A methionine at the very start of a β-strand is the landmark of this site on the single-stranded DNA-binding protein from Actinomycetota. The starting design, a 73-residue minibinder, pairs its first strand with that strand and lays its helix against the target's arginine-rich C-terminal helix.

Target: MSDESEPNPGMNVSVLAGPCSAPPEVRELESGRRLATLAVRVPSTNGRATSVPVTVWEPPAWVETLGAGDPVVVVGRVHRRFFRTATGATGARVEVESEVIAKGGDRRRREALRRRAEGALDALE

Starting binder: MKESVSMQILFIFDKDGGLEFVFVGYSKKSKKRIKYKFTAKPGDPLSPELLDAMREFVDFFFEILEEEEEEEQ

In silico complex, binder last:
């Protein structure tokens, strides 16, 4: 299998900043793994504000204490899901799996996010 | 209630192998509104100009966050 025939690596990246729409939902799977699902409010491509679901695996304690309105910054990978409505129309939903997350105003963690975003772009070369 | 910047950068592959690049944002403090959308056809190589633009937008994203924090002092 030729690596040159594959899609561009790292093209599946999202950088988000915005307030949480609600407190995170925390779940524990049967495997014992934990995840938090955040809803982060961002503008959409059509100009309407939307909430993007963000998954955080093995969330640190500060993530679990987030509330509505709390600002976060996320770098992660984009998942685009398509679904059919009851009327047969096709809908699309963007979801993000976090790789690095910081609370708004956390300058130290913001540098880690910048490095991750830059690393993703470097991988495209 | 809380003031915040709200921004996203998305890199989205379409089903045919094309690329959609989107930067959308709004900063309430600076009153800046950002909307860029760019597409590449399936099979087109990523040009150096596109890669440079993507880097510039990532830099801009973090500069906006830094500016918002400095103004809160």

The structures are computed, and every change in binding reflects how a structure prediction model rates that variant's interface, with nothing measured. Each round modifies the incumbent, the best design so far, and only beneficial rounds carry forward.

Round 1 changes phenylalanine 13 to leucine in the binder's first strand, where the ring rests on target Asn8 and Met11. The substitution is predicted to be beneficial and is kept. Leucine holds on to target Met11 and adds a backbone hydrogen bond to Asn12, so a smaller side chain may let the strands settle together.

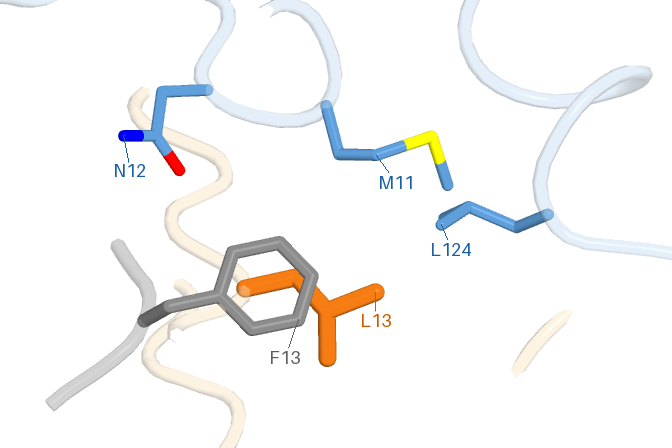
Phenylalanine 13 to leucine near target Met11 and Asn12, with the old side chain gray, the new one orange and target residues blue. Each close-up shows one of several predicted models, with close polar atoms joined by dashes; some don't hold up in repeat predictions, and the text doesn't count them.

Round 2 takes leucine 10 to methionine and isoleucine 12 to glutamate. On the same strand, Leu10 touches target Ser14, while Ile12 grazes Asn12, Val78 and Arg80. This variant is expected to be a much weaker binder. It cannot be placed reliably on the target; a charge beside Val78 might be responsible, but the two substitutions are not separated.

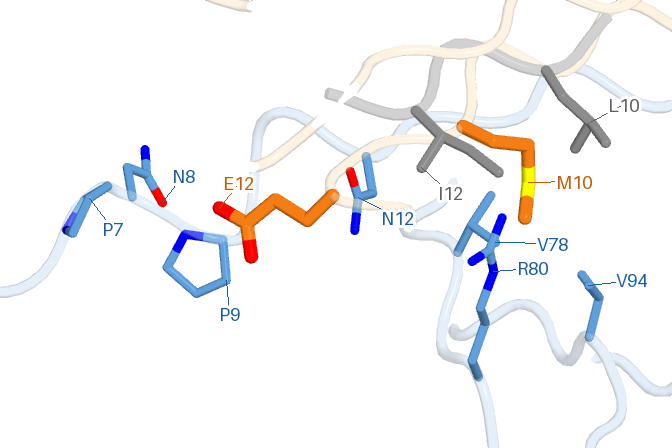
Leucine 10 to methionine and isoleucine 12 to glutamate, overlaid on the earlier pose near target Asn12, Val78 and Arg80.

Round 3 changes serine 6 to phenylalanine and isoleucine 9 to tyrosine. These strand residues hydrogen-bond to the target backbone at Arg41 and Val15, respectively. The pair is predicted to be strongly deleterious. No trustworthy complex emerges, perhaps because one or both rings crowd the paired strands.

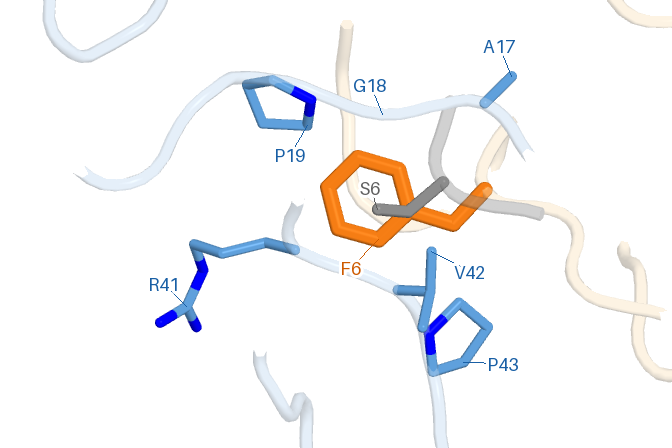
Serine 6 to phenylalanine beside target Arg41, Val42 and Pro43.

Round 4 moves to the second strand with valine 24 to alanine and glycine 25 to alanine. Val24 covers target Pro43, Ser44 and Thr45, and Gly25 brushes Pro43. A stronger binder is expected, and both alanines stay. Ala24 touches only Pro43, which binder Tyr26 now reaches too. The sheet may sit differently, though the contacts offer no clear explanation.

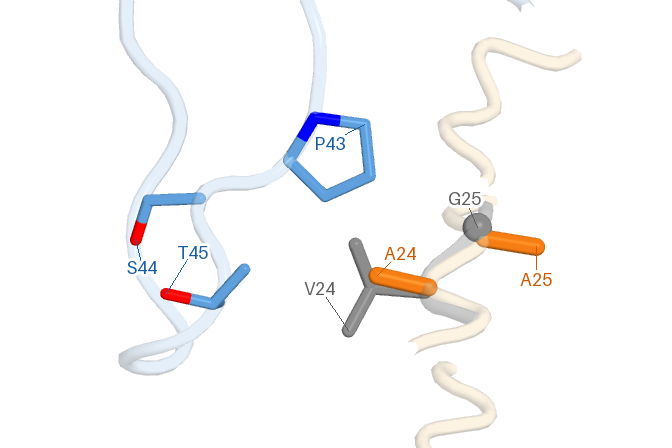
Valine 24 to alanine and glycine 25 to alanine opposite target Pro43, Ser44 and Thr45.

Round 5 changes phenylalanine 11 to methionine in the first strand, where the ring lies among target Met11, Ala120, Leu121 and Leu124. This is predicted to be beneficial and joins the incumbent. The new side chain contacts target Met11, Val13, Ala117 and Leu121, suggesting that a flexible chain fits better between the target's strand and helix.

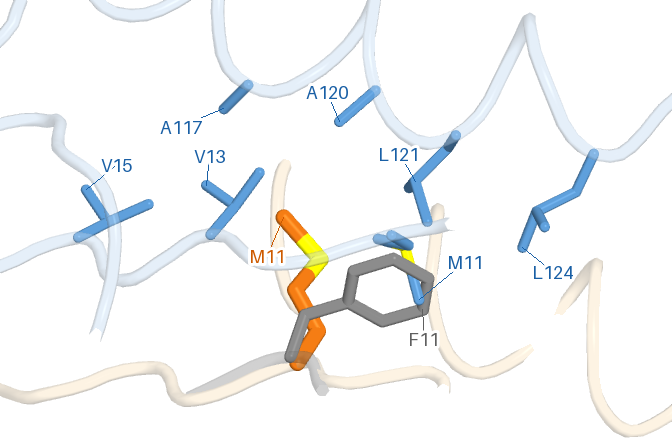
Binder phenylalanine 11 to methionine among target Met11, Val13, Ala117 and Leu121.

Round 6 turns aspartate 16 to lysine in a loop with no lasting target contact. The charge reversal is predicted to be neutral and is dropped. Lysine finds no partner either, which probably explains the indifference.

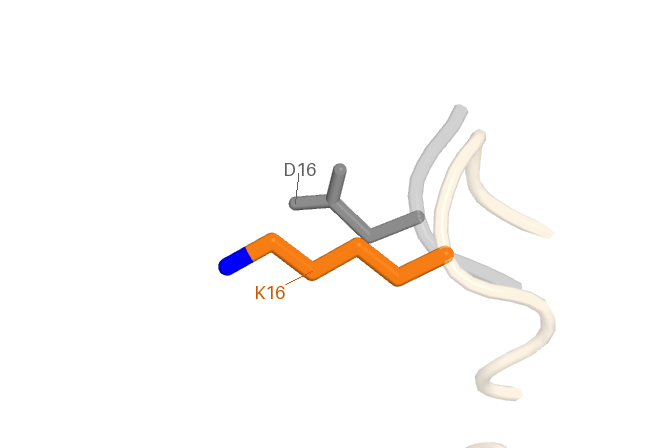
Aspartate 16 to lysine, with no target residue near enough to draw.

Round 7 combines isoleucine 12 to phenylalanine with phenylalanine 62 to tyrosine. Ile12 leans on target Val78, and Phe62, in the binder's helix, on Arg110, Leu113 and Arg114. The result is expected to be a far weaker binder. Its placement is too uncertain to read, and either the added bulk or the new hydroxyl could be responsible.

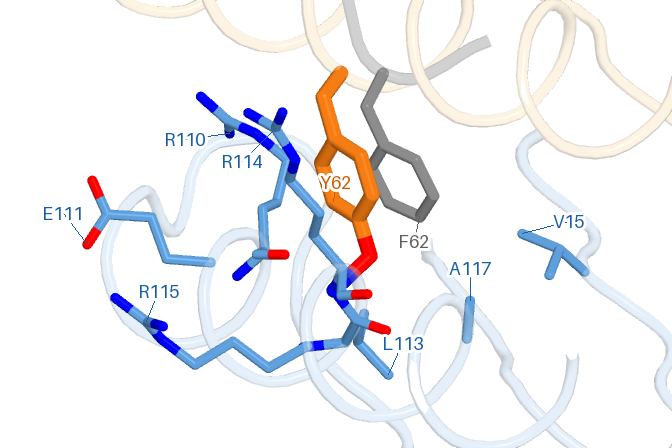
Phenylalanine 62 to tyrosine near target Arg110, Leu113 and Arg114.

Round 8 changes leucine 10 to threonine and glutamate 69 to aspartate. Leu10 now touches target Val78, while Glu69, late in the helix, hydrogen-bonds to Gly105 and forms a salt bridge with Arg110. Together they are predicted to be beneficial, and both are retained. Thr10 makes only light contact, but Asp69 and binder Glu66 each pair with target Arg107 and Arg110. Better charge pairing is a plausible cause, as is threonine's preference for strands.

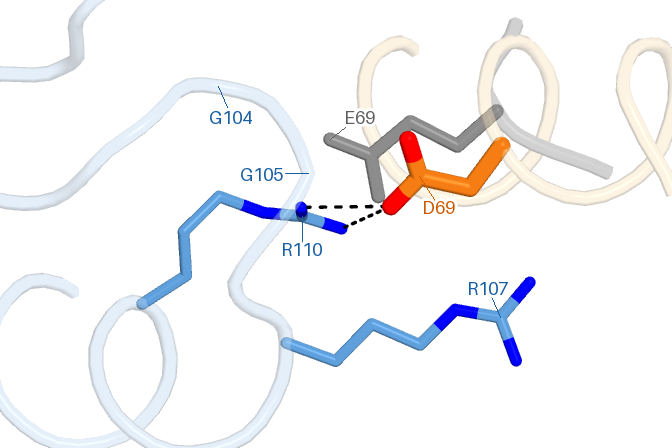
Glutamate 69 to aspartate beside target Gly105, Arg107 and Arg110.

Round 9 returns binder methionine 11 to phenylalanine, replacing a side chain that touches target Met11, Val13, Ala117 and Leu121. The reversal is predicted to be strongly deleterious. The ring keeps the backbone pairing but trades Ala117 for Ala120, so reaching Ala117 may be what matters.

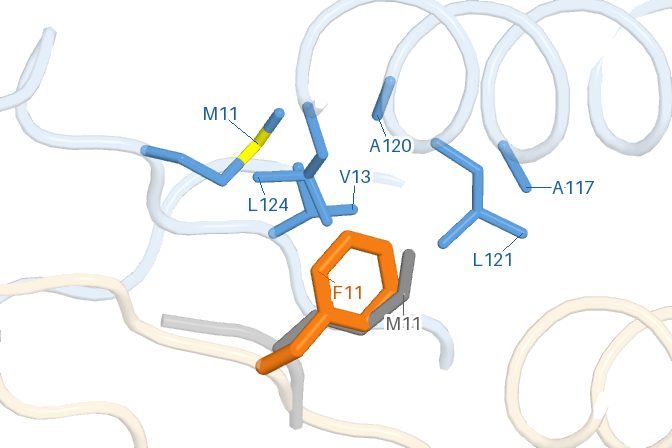
Binder methionine 11 to phenylalanine near target Val13, Ala117 and Ala120.

Round 10 makes two loop substitutions, serine 4 to asparagine and lysine 15 to serine. Ser4 has no regular partner, and Lys15 just reaches target Asn8. Predicted binding is about the same, so the incumbent stands. Ser15 gains a backbone hydrogen bond with Asn8, apparently worth little between two loops.

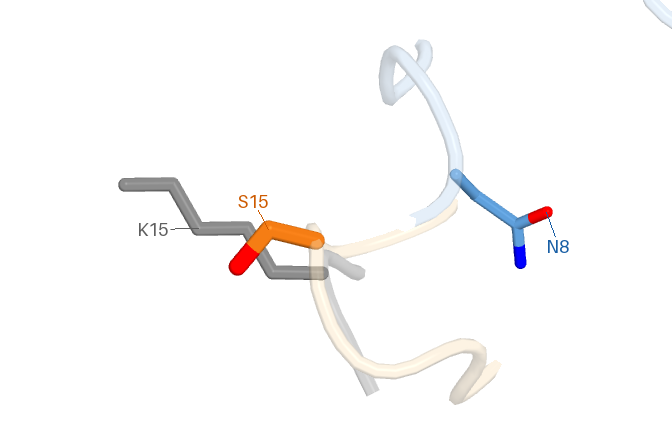
Lysine 15 to serine next to target Asn8.

Round 11 tests phenylalanine 62 to tyrosine alone, with the old ring seated on target Val15, Leu113 and Arg114. A much weaker binder is expected, and no dependable pose is found. The hydroxyl probably lands where there is no room or hydrogen-bond partner for it, which could also account for round 7.

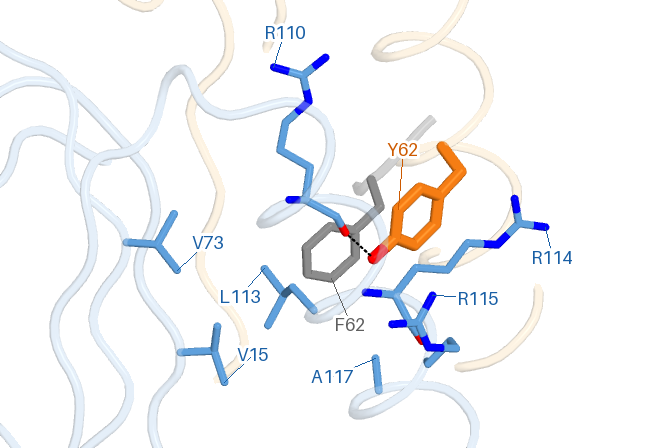
Phenylalanine 62 to tyrosine among target Val15, Val73, Leu113 and Arg114.

Round 12 pairs methionine 11 to phenylalanine with leucine 46 to valine. Binder Met11 spans target Val13 and Ala117, and Leu46, in a loop, skims Leu124. The combination is predicted to be strongly deleterious. Phenylalanine again misses Ala117, and valine has no stable contact. Round 9 suggests that the ring alone is enough to explain this.

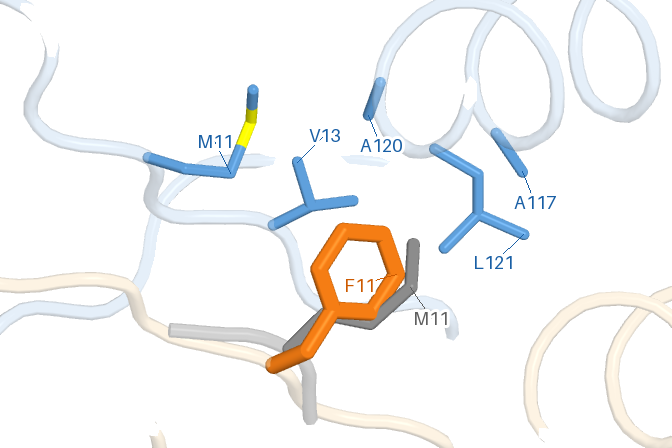
Binder methionine 11 to phenylalanine facing target Ala117, Ala120 and Leu121.

Round 13 changes lysine 2 to isoleucine, glutamate 3 to methionine and aspartate 59 to alanine. At the N-terminus, Lys2 is unengaged and Glu3 grazes target Gly69; in the helix, Asp59 pairs with target Arg114 but sits near Glu118. The trio is predicted to be beneficial and carries forward. Met3 lies across target Ala17, Gly18 and Pro71, Ile2 stays free, and Ala59 hardly reaches Arg114. New nonpolar packing, relief of repulsion from Glu118, or both could explain the gain.

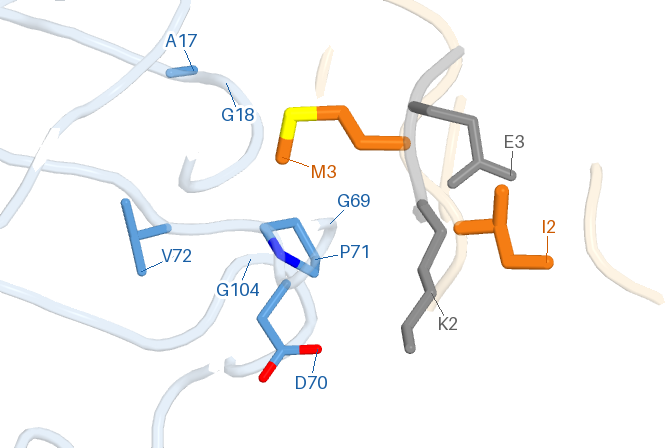
Glutamate 3 to methionine and lysine 2 to isoleucine near target Ala17, Gly18 and Pro71.

Round 14 alters the helix with arginine 55 to lysine, phenylalanine 62 to leucine and glutamate 66 to tyrosine. Arg55 forms salt bridges with target Asp122 and Glu125, Glu66 does so with Arg107 and Arg110, and Phe62 contacts Val15, Leu113 and Arg114. This is expected to be a much weaker binder. Lys55 loses Glu125, Leu62 keeps only Arg114, and Tyr66 touches its arginines without balancing their charge. Any of these losses may contribute.

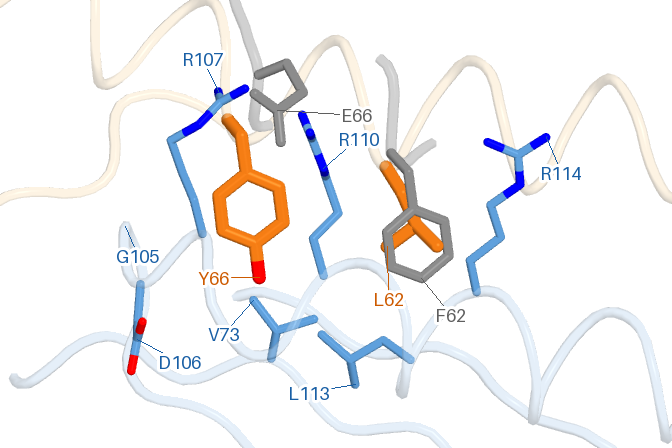
Glutamate 66 to tyrosine and phenylalanine 62 to leucine along target Arg107, Arg110, Leu113 and Arg114.

Round 15 takes isoleucine 9 to glutamine and phenylalanine 61 to leucine. Both old side chains touch target Val15, and Phe61 also reaches Leu16 and Ala17 from the helix. The change is predicted to be strongly deleterious. Gln9 preserves the strand contacts, but Leu61 retains only Ala17, and binder Met11 loses its packing against Val13 and Leu121. A polar group and a smaller side chain together seem to loosen the shared hydrophobic core.

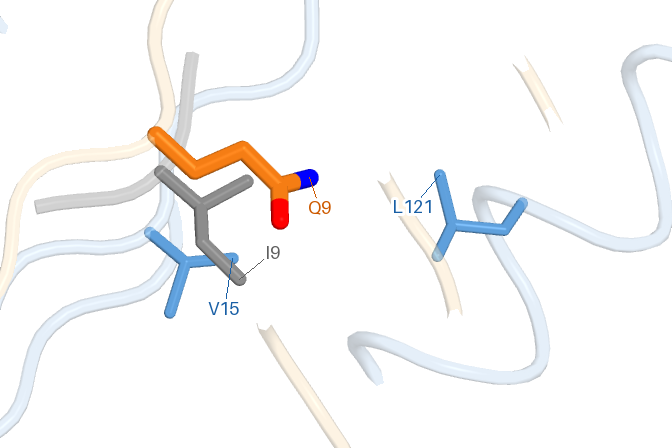
Isoleucine 9 to glutamine near target Val15 and Leu121.

Round 16 tries methionine 11 to phenylalanine on the updated incumbent, where the methionine still touches target Met11, Val13, Ala117 and Leu121. A weaker binder is expected. The ring picks up Leu124 and gives up Ala117 and Leu121, again consistent with a poorer fit.

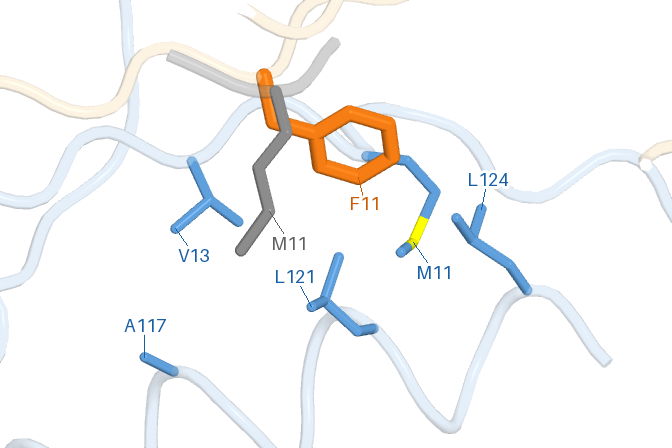
Binder methionine 11 to phenylalanine beside target Ala117, Leu121 and Leu124.

Round 17 changes isoleucine 2 to lysine, aspartate 16 to lysine and, in the third strand, lysine 37 to glutamate. None of the old residues holds a target contact. The set is predicted to be neutral and is not adopted. The replacements also stay clear of the target, so their charges probably matter little.

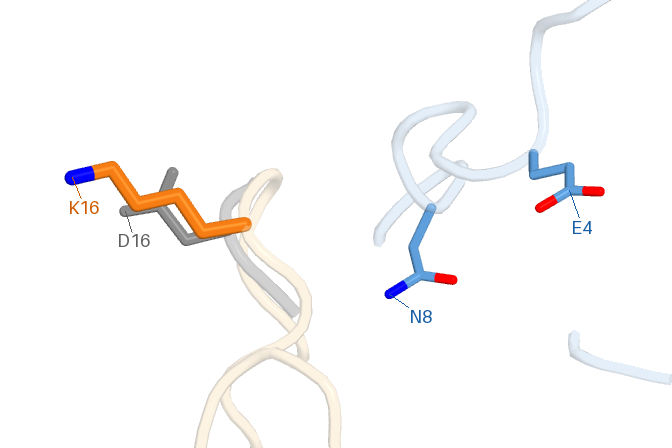
Aspartate 16 to lysine with target Glu4 and Asn8.

Round 18 changes methionine 1 to tyrosine and leucine 13 to asparagine. Met1 rests on target Gly104 and Gly105, and Leu13 on Gly10 and Met11. The variant is expected to be a far weaker binder. Tyr1 adds target Pro71, while Asn13 keeps Met11 but loses Gly10. A polar amide may cover that methionine poorly, though an effect of the tyrosine cannot be excluded.

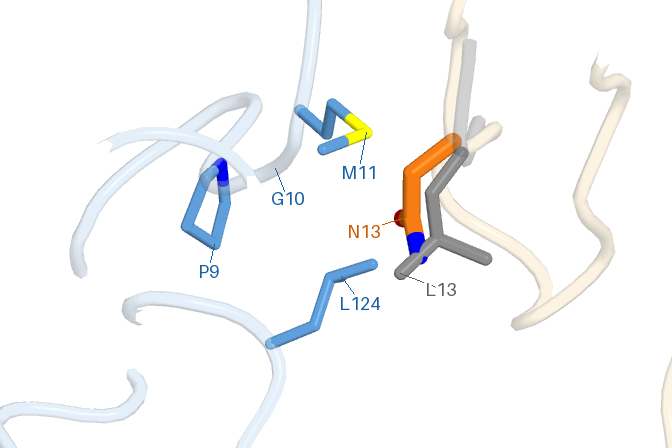
Leucine 13 to asparagine near target Gly10 and Met11.

The best design is therefore the one from round 13, expected to be a much stronger binder than the start. Its new residues are Ile2, Met3, Thr10, Met11, Leu13, Ala24, Ala25, Ala59 and Asp69.

Final binder: MIMSVSMQITMILDKDGGLEFVFAAYSKKSKKRIKYKFTAKPGDPLSPELLDAMREFVAFFFEILEEEDEEEQ

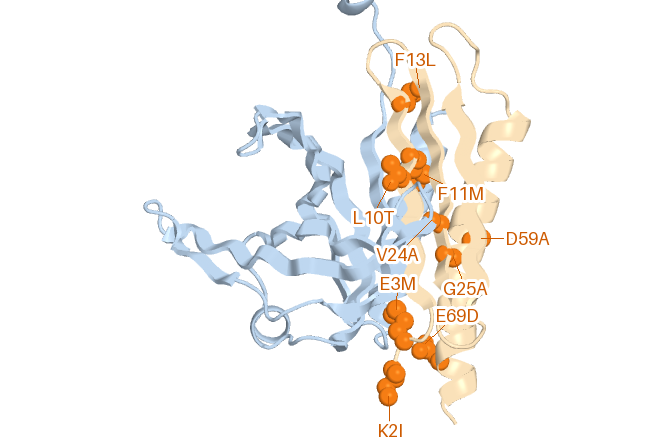
The final complex, with the target pale blue, the binder pale orange and side chains that differ from the start as orange spheres.

Against this target, the predictions favor a binder strand, residues 7 to 13, that pairs with the target backbone from Met11 to Ala17 and carries well-fitted nonpolar side chains. The clearest preferences are for methionine at binder position 11, reaching target Ala117, leucine at 13, and phenylalanine at 62. Ile9 and Phe61 also appear worth keeping, although they are only changed in combination.

Around that core, the favored design has acidic residues at 66 and 69 facing target Arg107 and Arg110, and arginine at 55 facing Asp122 and Glu125. It also has methionine at 3, threonine at 10 and alanines at 24, 25 and 59, with the evidence for all these coming from grouped substitutions. The predictions argue against phenylalanine at 11, tyrosine at 62 and, less certainly, polar side chains at 9, 12 or 13. Changing charges away from the interface makes little predicted difference.